A leucine on a helix of ABC-three component system middle component 6, from Acinetobacter baumannii, lies at the heart of the site this nanobody addresses. The structures and binding outcomes described here are computed predictions, not measurements.

The target sequence is: MLILNESRPEISLYYLGALLIKLINEGDIHEIYLSELYILFNNTNPISFNRFMLVLDWLYIIGVIKTTVEGKILCTLKN

The starting nanobody is: EVQLVESGGGLVQAGGSLRLSCVASGIDISRGVMAWYRQPPGNERDWVATIYRRLRSYADSVKGRFTVSRDNAKNTLYLQMNSLEPEDTATYYCWDNRNGIWGQGTLVTVSS

A model of the two together, with the target as the first chain:
């Protein structure tokens, strides 16, 4: 593993991805608009929109989320 | 015709309670992200609480004292504010993320 962003693992994409998965599970979120998910995450985990999109791209690559043509995020169930 | 109208603000002594309401017209607020923000006099608008389905989250400064809720039958968002402190003095706004709209605000003044 890993990630190394100046030895600050709390801001790494892996760490942020884990926090986002935790939010999705706590909220029992199966489907949500991208803007809504960003607001929910950013409220307690401040993050630029650009970095948030990188976290989403990571989760998409590993198969945790998918997207729809309507701009929704689909959560592919249990991690 | 689409609007959010806050009410329930007023003057209250420290330690007191208030319940704010935000009534939505022309939109259904039951399924999207809704939030409360507040703007203290002369300061920026600060996040207070967010509700989405069963998920609720709060700013650290209000956690344990404030509770956000939603009544789908009345299409109304609530903020129950307990143990109020003078630093809670602000204009409180509700926000609907899906439509990108704010209410007009309701003033809460907490006296010491």
């Amino acid at each position: 593993m890993l990630i190394l962003n100046e030895s600050r693992p709390e801001i790494s994409l892996y760490y942020l991805g884990a926090l986002l998965i935790k939010l999705i599970n706590e909220g029992d979120i199966h489907e949500i608009y991208l803007s809504e998910l960003y607001i929910l995450f950013n409220n307690t985990n401040p993050i630029s929109f650009n970095r948030f999109m990188l976290v989403l791209d990571w989760l998409y690559i590993i198969g945790v989320i998918k997207t729809t043509v309507e701009g929704k995020i689909l959560c592919t169930l249990k991690n | 015709e689409v609007q959010l109208v806050e009410s329930g603000g007023g003057l209250v002594q420290a330690g007191g309670s208030l319940r704010l309401s935000c009534v939505a017209s022309g939109i259904d607020i039951s399924r999207g992200v809704m939030a409360w923000y507040r703007q203290p006099p002369g300061n920026e608008r600060d996040w207070v609480a967010t509700i989405y389905r069963r998920l609720r989250s709060y700013a650290d400064s209000v956690k344990g004292r404030f509770t956000v809720s939603r009544d789908n039958a009345k299409n109304t968002l609530y903020l129950q504010m307990n143990s109020l402190e003078p630093e809670d003095t602000a204009t409180y706004y509700c926000w609907d993320n899906r439509n990108g709209i704010w209410g007009q605000g309701t003033l809460v003044t907490v006296s010491s």

Residues are numbered sequentially along each chain, not by an antibody scheme. That leucine, target Leu40, shares its helical surface with Glu36, Ile39, Asn43 and Thr44. At the start it meets nanobody Val33 in CDR1 and Tyr52 and Leu55 in CDR2. Nanobody Trp47 and Thr50 hydrogen-bond to target Asn43, while Arg98 in CDR3 forms a salt bridge with target Glu36. Each mutant is made from the best design so far and compared with it.

Problem: What does S57Q, in CDR2, do to the complex?

Solution: It is predicted to stabilize the complex and is carried forward. Serine only grazes target Thr44, whereas the longer glutamine lies against Leu40 and Thr44 and hydrogen-bonds to Asn43 and the Leu40 backbone. These gains apparently outweigh nanobody Trp47 losing its Asn43 hydrogen bond and Thr44 contact. Nanobody Asn97 also meets target Ile39.

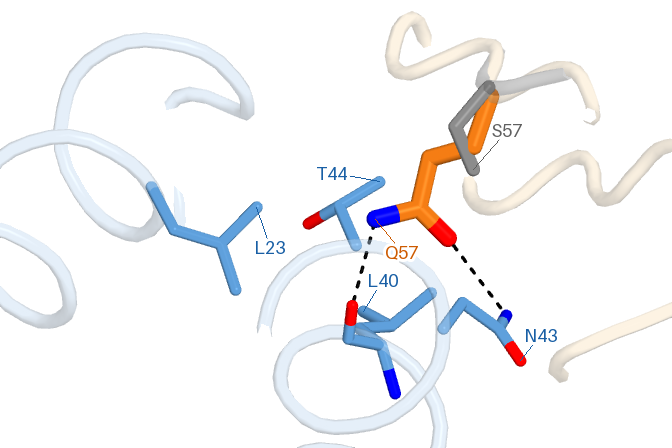
S57Q, with the old side chain in gray, the new one in orange, and target Leu23, Leu40, Asn43 and Thr44 in blue. These views use one predicted model apiece and draw its polar contacts as dashes; the text goes by what most predictions agree on, which may be fewer bonds.

Problem: How does R54K, also in CDR2, fare?

Solution: Predicted binding is unchanged, so Arg54 stays. Both side chains touch target Asp28, and lysine adds a salt bridge to it. Charge pairs on a loop may gain little because water competes for them.

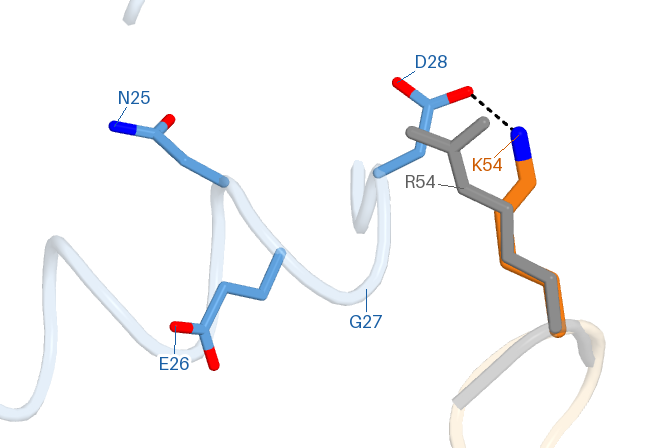
R54K beside target Asn25, Glu26, Gly27 and Asp28.

Problem: What happens when Q57N shortens the side chain by one carbon?

Solution: The mutant ranks worse and is dropped. Asparagine keeps the amide but touches only target Thr44, losing the hydrogen bonds and the Leu40 contact. It seems too short to deliver that amide to the helix.

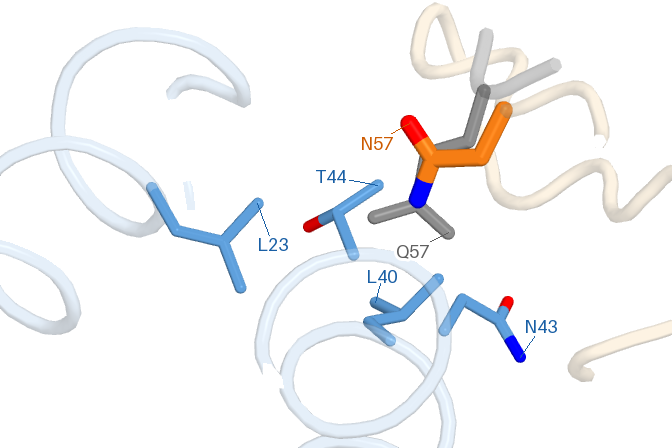
Q57N near target Leu23, Leu40, Asn43 and Thr44.

Problem: What comes of N97Y, which puts an aromatic ring in CDR3?

Solution: The substitution is predicted to be harmless but no help, and is not kept. Tyrosine touches target Ile39, as asparagine does. Elsewhere, the nanobody's Val33 backbone gains a hydrogen bond to target Glu36, while its Trp95 and Arg98 lose packing against Ile39 and Glu36, respectively.

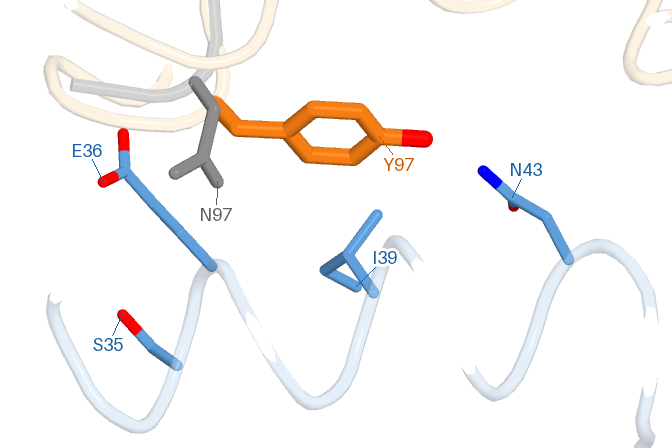
N97Y with target Ser35, Glu36, Ile39 and Asn43.

Problem: How does R53H, in CDR2, compare?

Solution: It ranks about the same, and Arg53 remains. Neither side chain makes a lasting contact with the target, which probably explains the indifference.

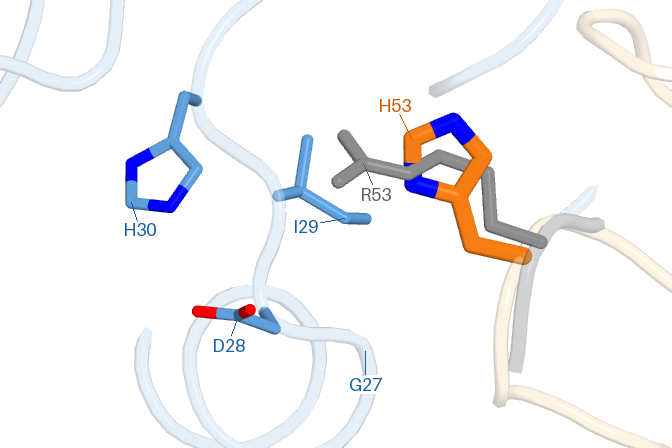
R53H and target Gly27, Asp28, Ile29 and His30.

Problem: What is the effect of T50Y, in CDR2?

Solution: It is predicted to diminish binding and is set aside. Threonine hydrogen-bonds to target Asn43; tyrosine gives that up to lie against Ile39, Leu40 and Asn43. The broader contact evidently does not repay the lost bond, or the ring may crowd the helix.

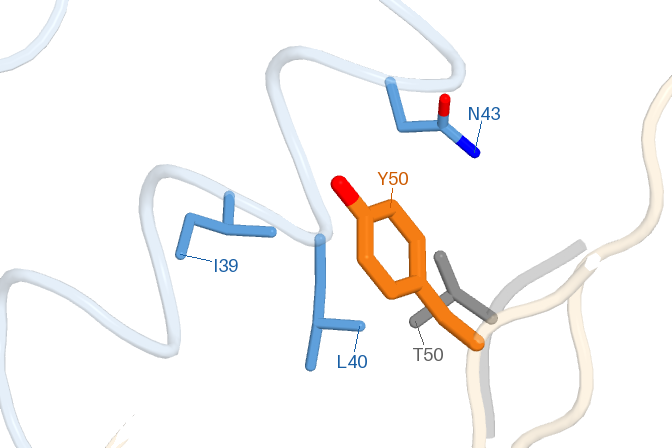
T50Y facing target Ile39, Leu40 and Asn43.

Problem: What follows when Y52R trades a CDR2 ring for a charged chain?

Solution: Predicted binding holds level, and Tyr52 is retained. Like tyrosine, arginine rests against target Ile29, Ile32 and Leu40 and hydrogen-bonds to the Glu31 backbone. Its long hydrocarbon stem can plausibly stand in for the ring. Meanwhile, nanobody Asn97 shifts from target Ile39 to Glu36, and the Val33 backbone gains a hydrogen bond to that glutamate.

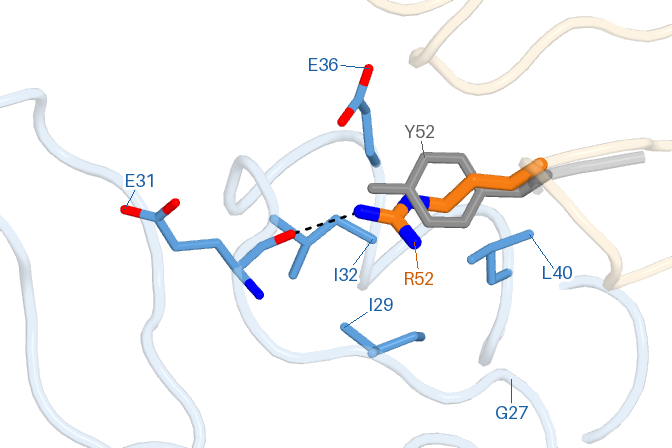
Y52R among target Gly27, Ile29, Glu31, Ile32, Glu36 and Leu40.

Problem: How does the complex respond to Q57M, a nonpolar side chain of similar length?

Solution: The substitution is predicted to destabilize it, so Gln57 stays. Methionine keeps contact with target Leu40 and Thr44 and even reaches Leu23, but makes neither of glutamine's hydrogen bonds. Although some CDR3 packing also disappears, this suggests that length without the amide is not enough.

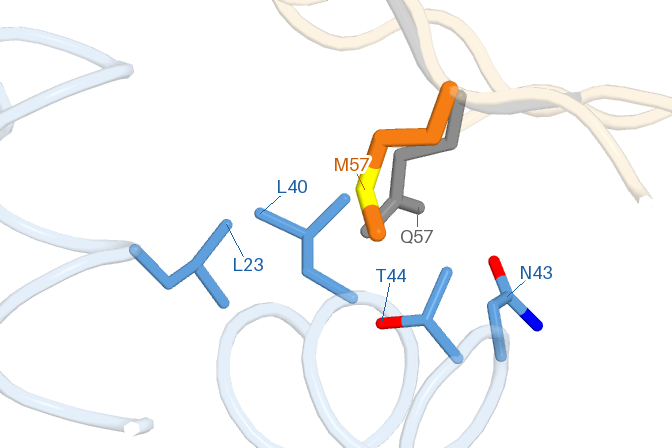
Q57M near target Leu23, Leu40, Asn43 and Thr44.

Problem: What does R54H do beside the target's loop?

Solution: The ranking hardly moves, and the mutant is not adopted. Histidine keeps arginine's contact with target Asp28, adds Gly27, and hydrogen-bonds to the backbone of Glu26 and Gly27. Nanobody Arg98 loses packing against target Glu36. As with lysine, extra polar bonds here bring no net predicted gain.

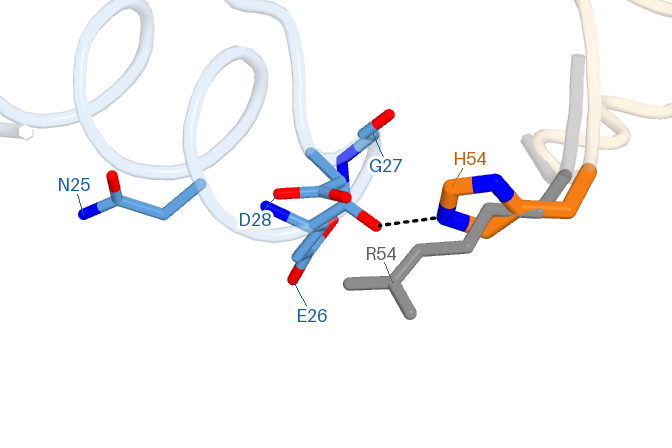
R54H beside target Asn25, Glu26, Gly27 and Asp28.

Problem: What about Q57H, which offers a polar ring?

Solution: Predicted binding is reduced, and the mutant is discarded. Histidine touches only target Thr44, without glutamine's hydrogen bonds or Leu40 contact. Nanobody Leu55 also slips from target Leu23 and Leu40 toward Glu26. The shorter, stiffer side chain seems unable to place its polar atoms where the amide sits.

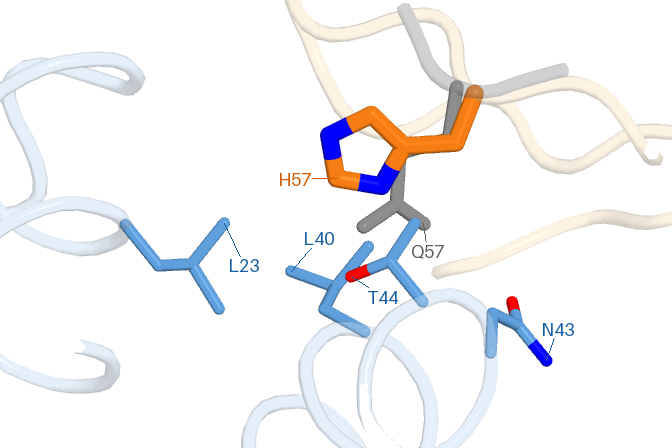
Q57H near target Leu23, Leu40, Asn43 and Thr44.

Problem: What results when V33I adds one carbon in CDR1?

Solution: It is predicted to boost binding, and this mutant becomes the best design so far. Isoleucine keeps valine's contacts with target Glu36 and Leu40 and extends to Ile39, probably fitting the nonpolar patch more snugly. The gain comes even though nanobody Trp95 and Asn97 leave that isoleucine and Arg98 loses packing against target Glu36.

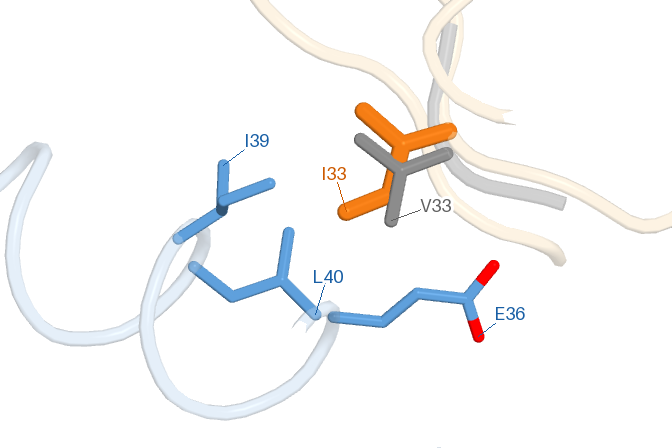
V33I against target Glu36, Ile39 and Leu40.

Problem: With Ile33 in place, how does Q57T fare?

Solution: It is predicted to be harmful and is rejected. Threonine reaches only target Thr44, forfeiting the Leu40 contact and glutamine's hydrogen bonds, presumably for want of length. New contacts by nanobody Trp47, Leu55 and Trp95 do not compensate.

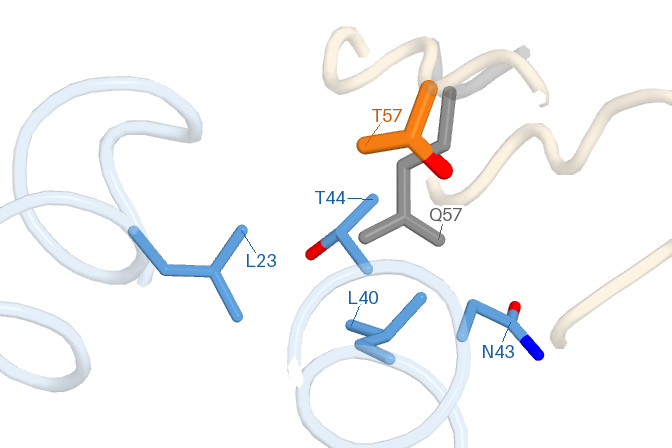
Q57T near target Leu23, Leu40, Asn43 and Thr44.

Problem: What does R54K do in the design carrying Ile33?

Solution: Predicted binding is again unchanged, and Arg54 stays. Arginine here leans against target Gly27 and Asp28, and lysine exchanges that for a salt bridge to Asp28. The two arrangements appear to be worth about the same.

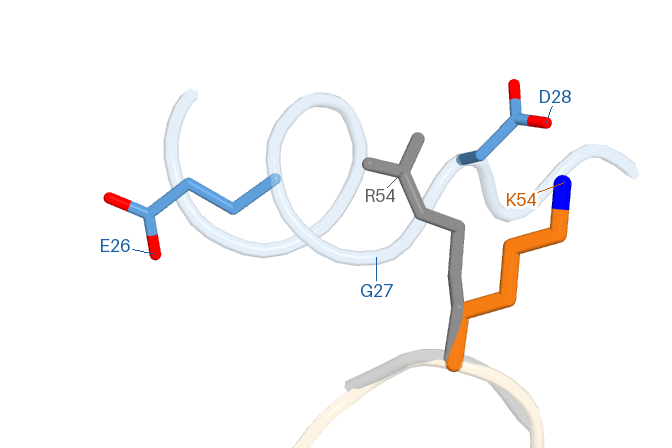
R54K beside target Glu26, Gly27 and Asp28.

Problem: And how does R53H behave in this background?

Solution: It ranks level with the best design so far and is not kept. Once more, neither residue engages the target consistently, so there is probably little to gain or lose.

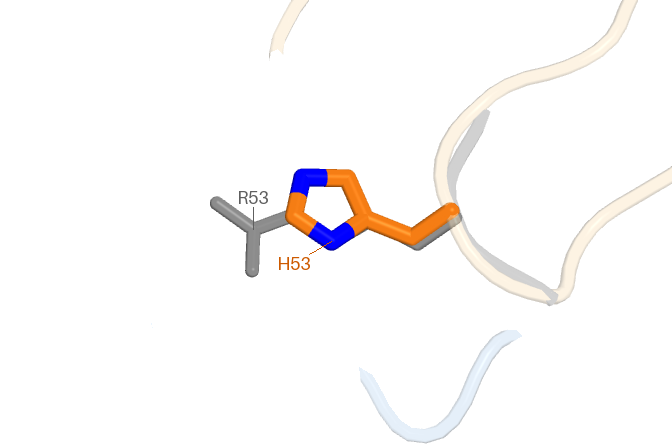
R53H, with no target residue close enough to be drawn.

Problem: What happens when R98T removes a positive charge from CDR3?

Solution: The substitution is predicted to be harmless, though without benefit, so Arg98 remains. The salt bridge to target Glu36 vanishes, and threonine forms no stable contact in its place. That charge pair evidently contributes little to predicted binding.

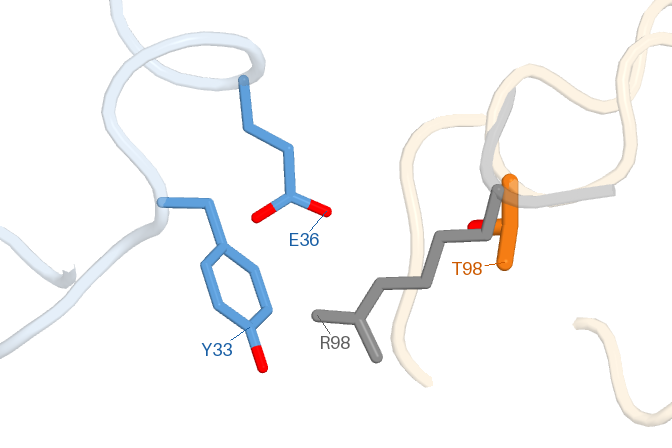
R98T with target Tyr33 and Glu36.

Problem: How does I33F, a larger nonpolar residue in CDR1, compare?

Solution: The mutant ranks worse, and Ile33 stays. Phenylalanine touches the same target residues, Glu36, Ile39 and Leu40, so the contacts do not explain the drop. Its rigid ring may be too bulky for the space.

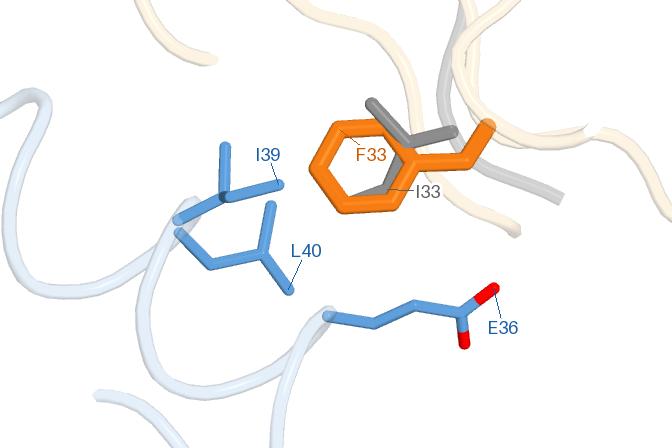
I33F against target Glu36, Ile39 and Leu40.

Problem: What does removing a hydroxyl with Y52F do?

Solution: It leaves predicted binding unchanged and is not adopted. In this background tyrosine already lacks its hydrogen bond to target Glu31, and both rings cover Ile29, Ile32 and Leu40. The hydroxyl thus looks dispensable, although nanobody Arg53 picks up a hydrogen bond to the target's Glu31 backbone in the mutant.

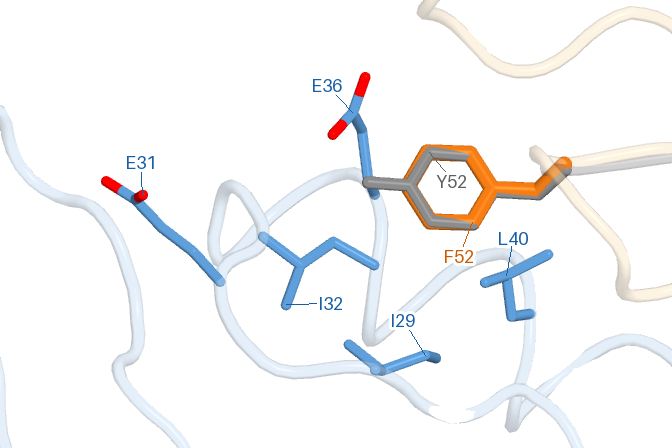
Y52F among target Ile29, Glu31, Ile32, Glu36 and Leu40.

The best design overall is V33I/S57Q, which ranks far better than the start and has a confidently predicted interface.

Its sequence is: EVQLVESGGGLVQAGGSLRLSCVASGIDISRGIMAWYRQPPGNERDWVATIYRRLRQYADSVKGRFTVSRDNAKNTLYLQMNSLEPEDTATYYCWDNRNGIWGQGTLVTVSS

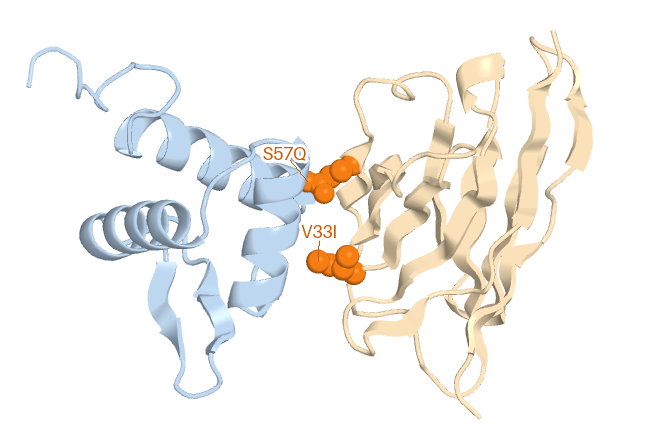
The whole final complex, with the target in pale blue, the nanobody in pale orange, and the side chains that differ from the start as orange spheres.

The predictions favor a binder that surrounds target Leu40 with nonpolar contacts and offers hydrogen bonds to neighboring Asn43. Nanobody position 57 needs both reach and polarity: glutamine supplies them, while serine, asparagine, threonine, histidine and methionine all rank lower. Position 33 does best with isoleucine, a mid-sized branched side chain spanning target Ile39 and Leu40. Position 50 prefers threonine, bonded to target Asn43, over tyrosine.

Nanobody position 52 covers target Ile29, Ile32 and Leu40 about equally well with tyrosine, phenylalanine or arginine. Leu55 and Trp47 complete the nanobody's side of the interface, though neither is tested. Positions 53, 54, 97 and 98 tolerate the substitutions tried, and salt bridges to target Asp28 or Glu36 bring no clear predicted benefit. The things to avoid are bulky rings at nanobody positions 33 and 50, and a short or purely nonpolar side chain at 57.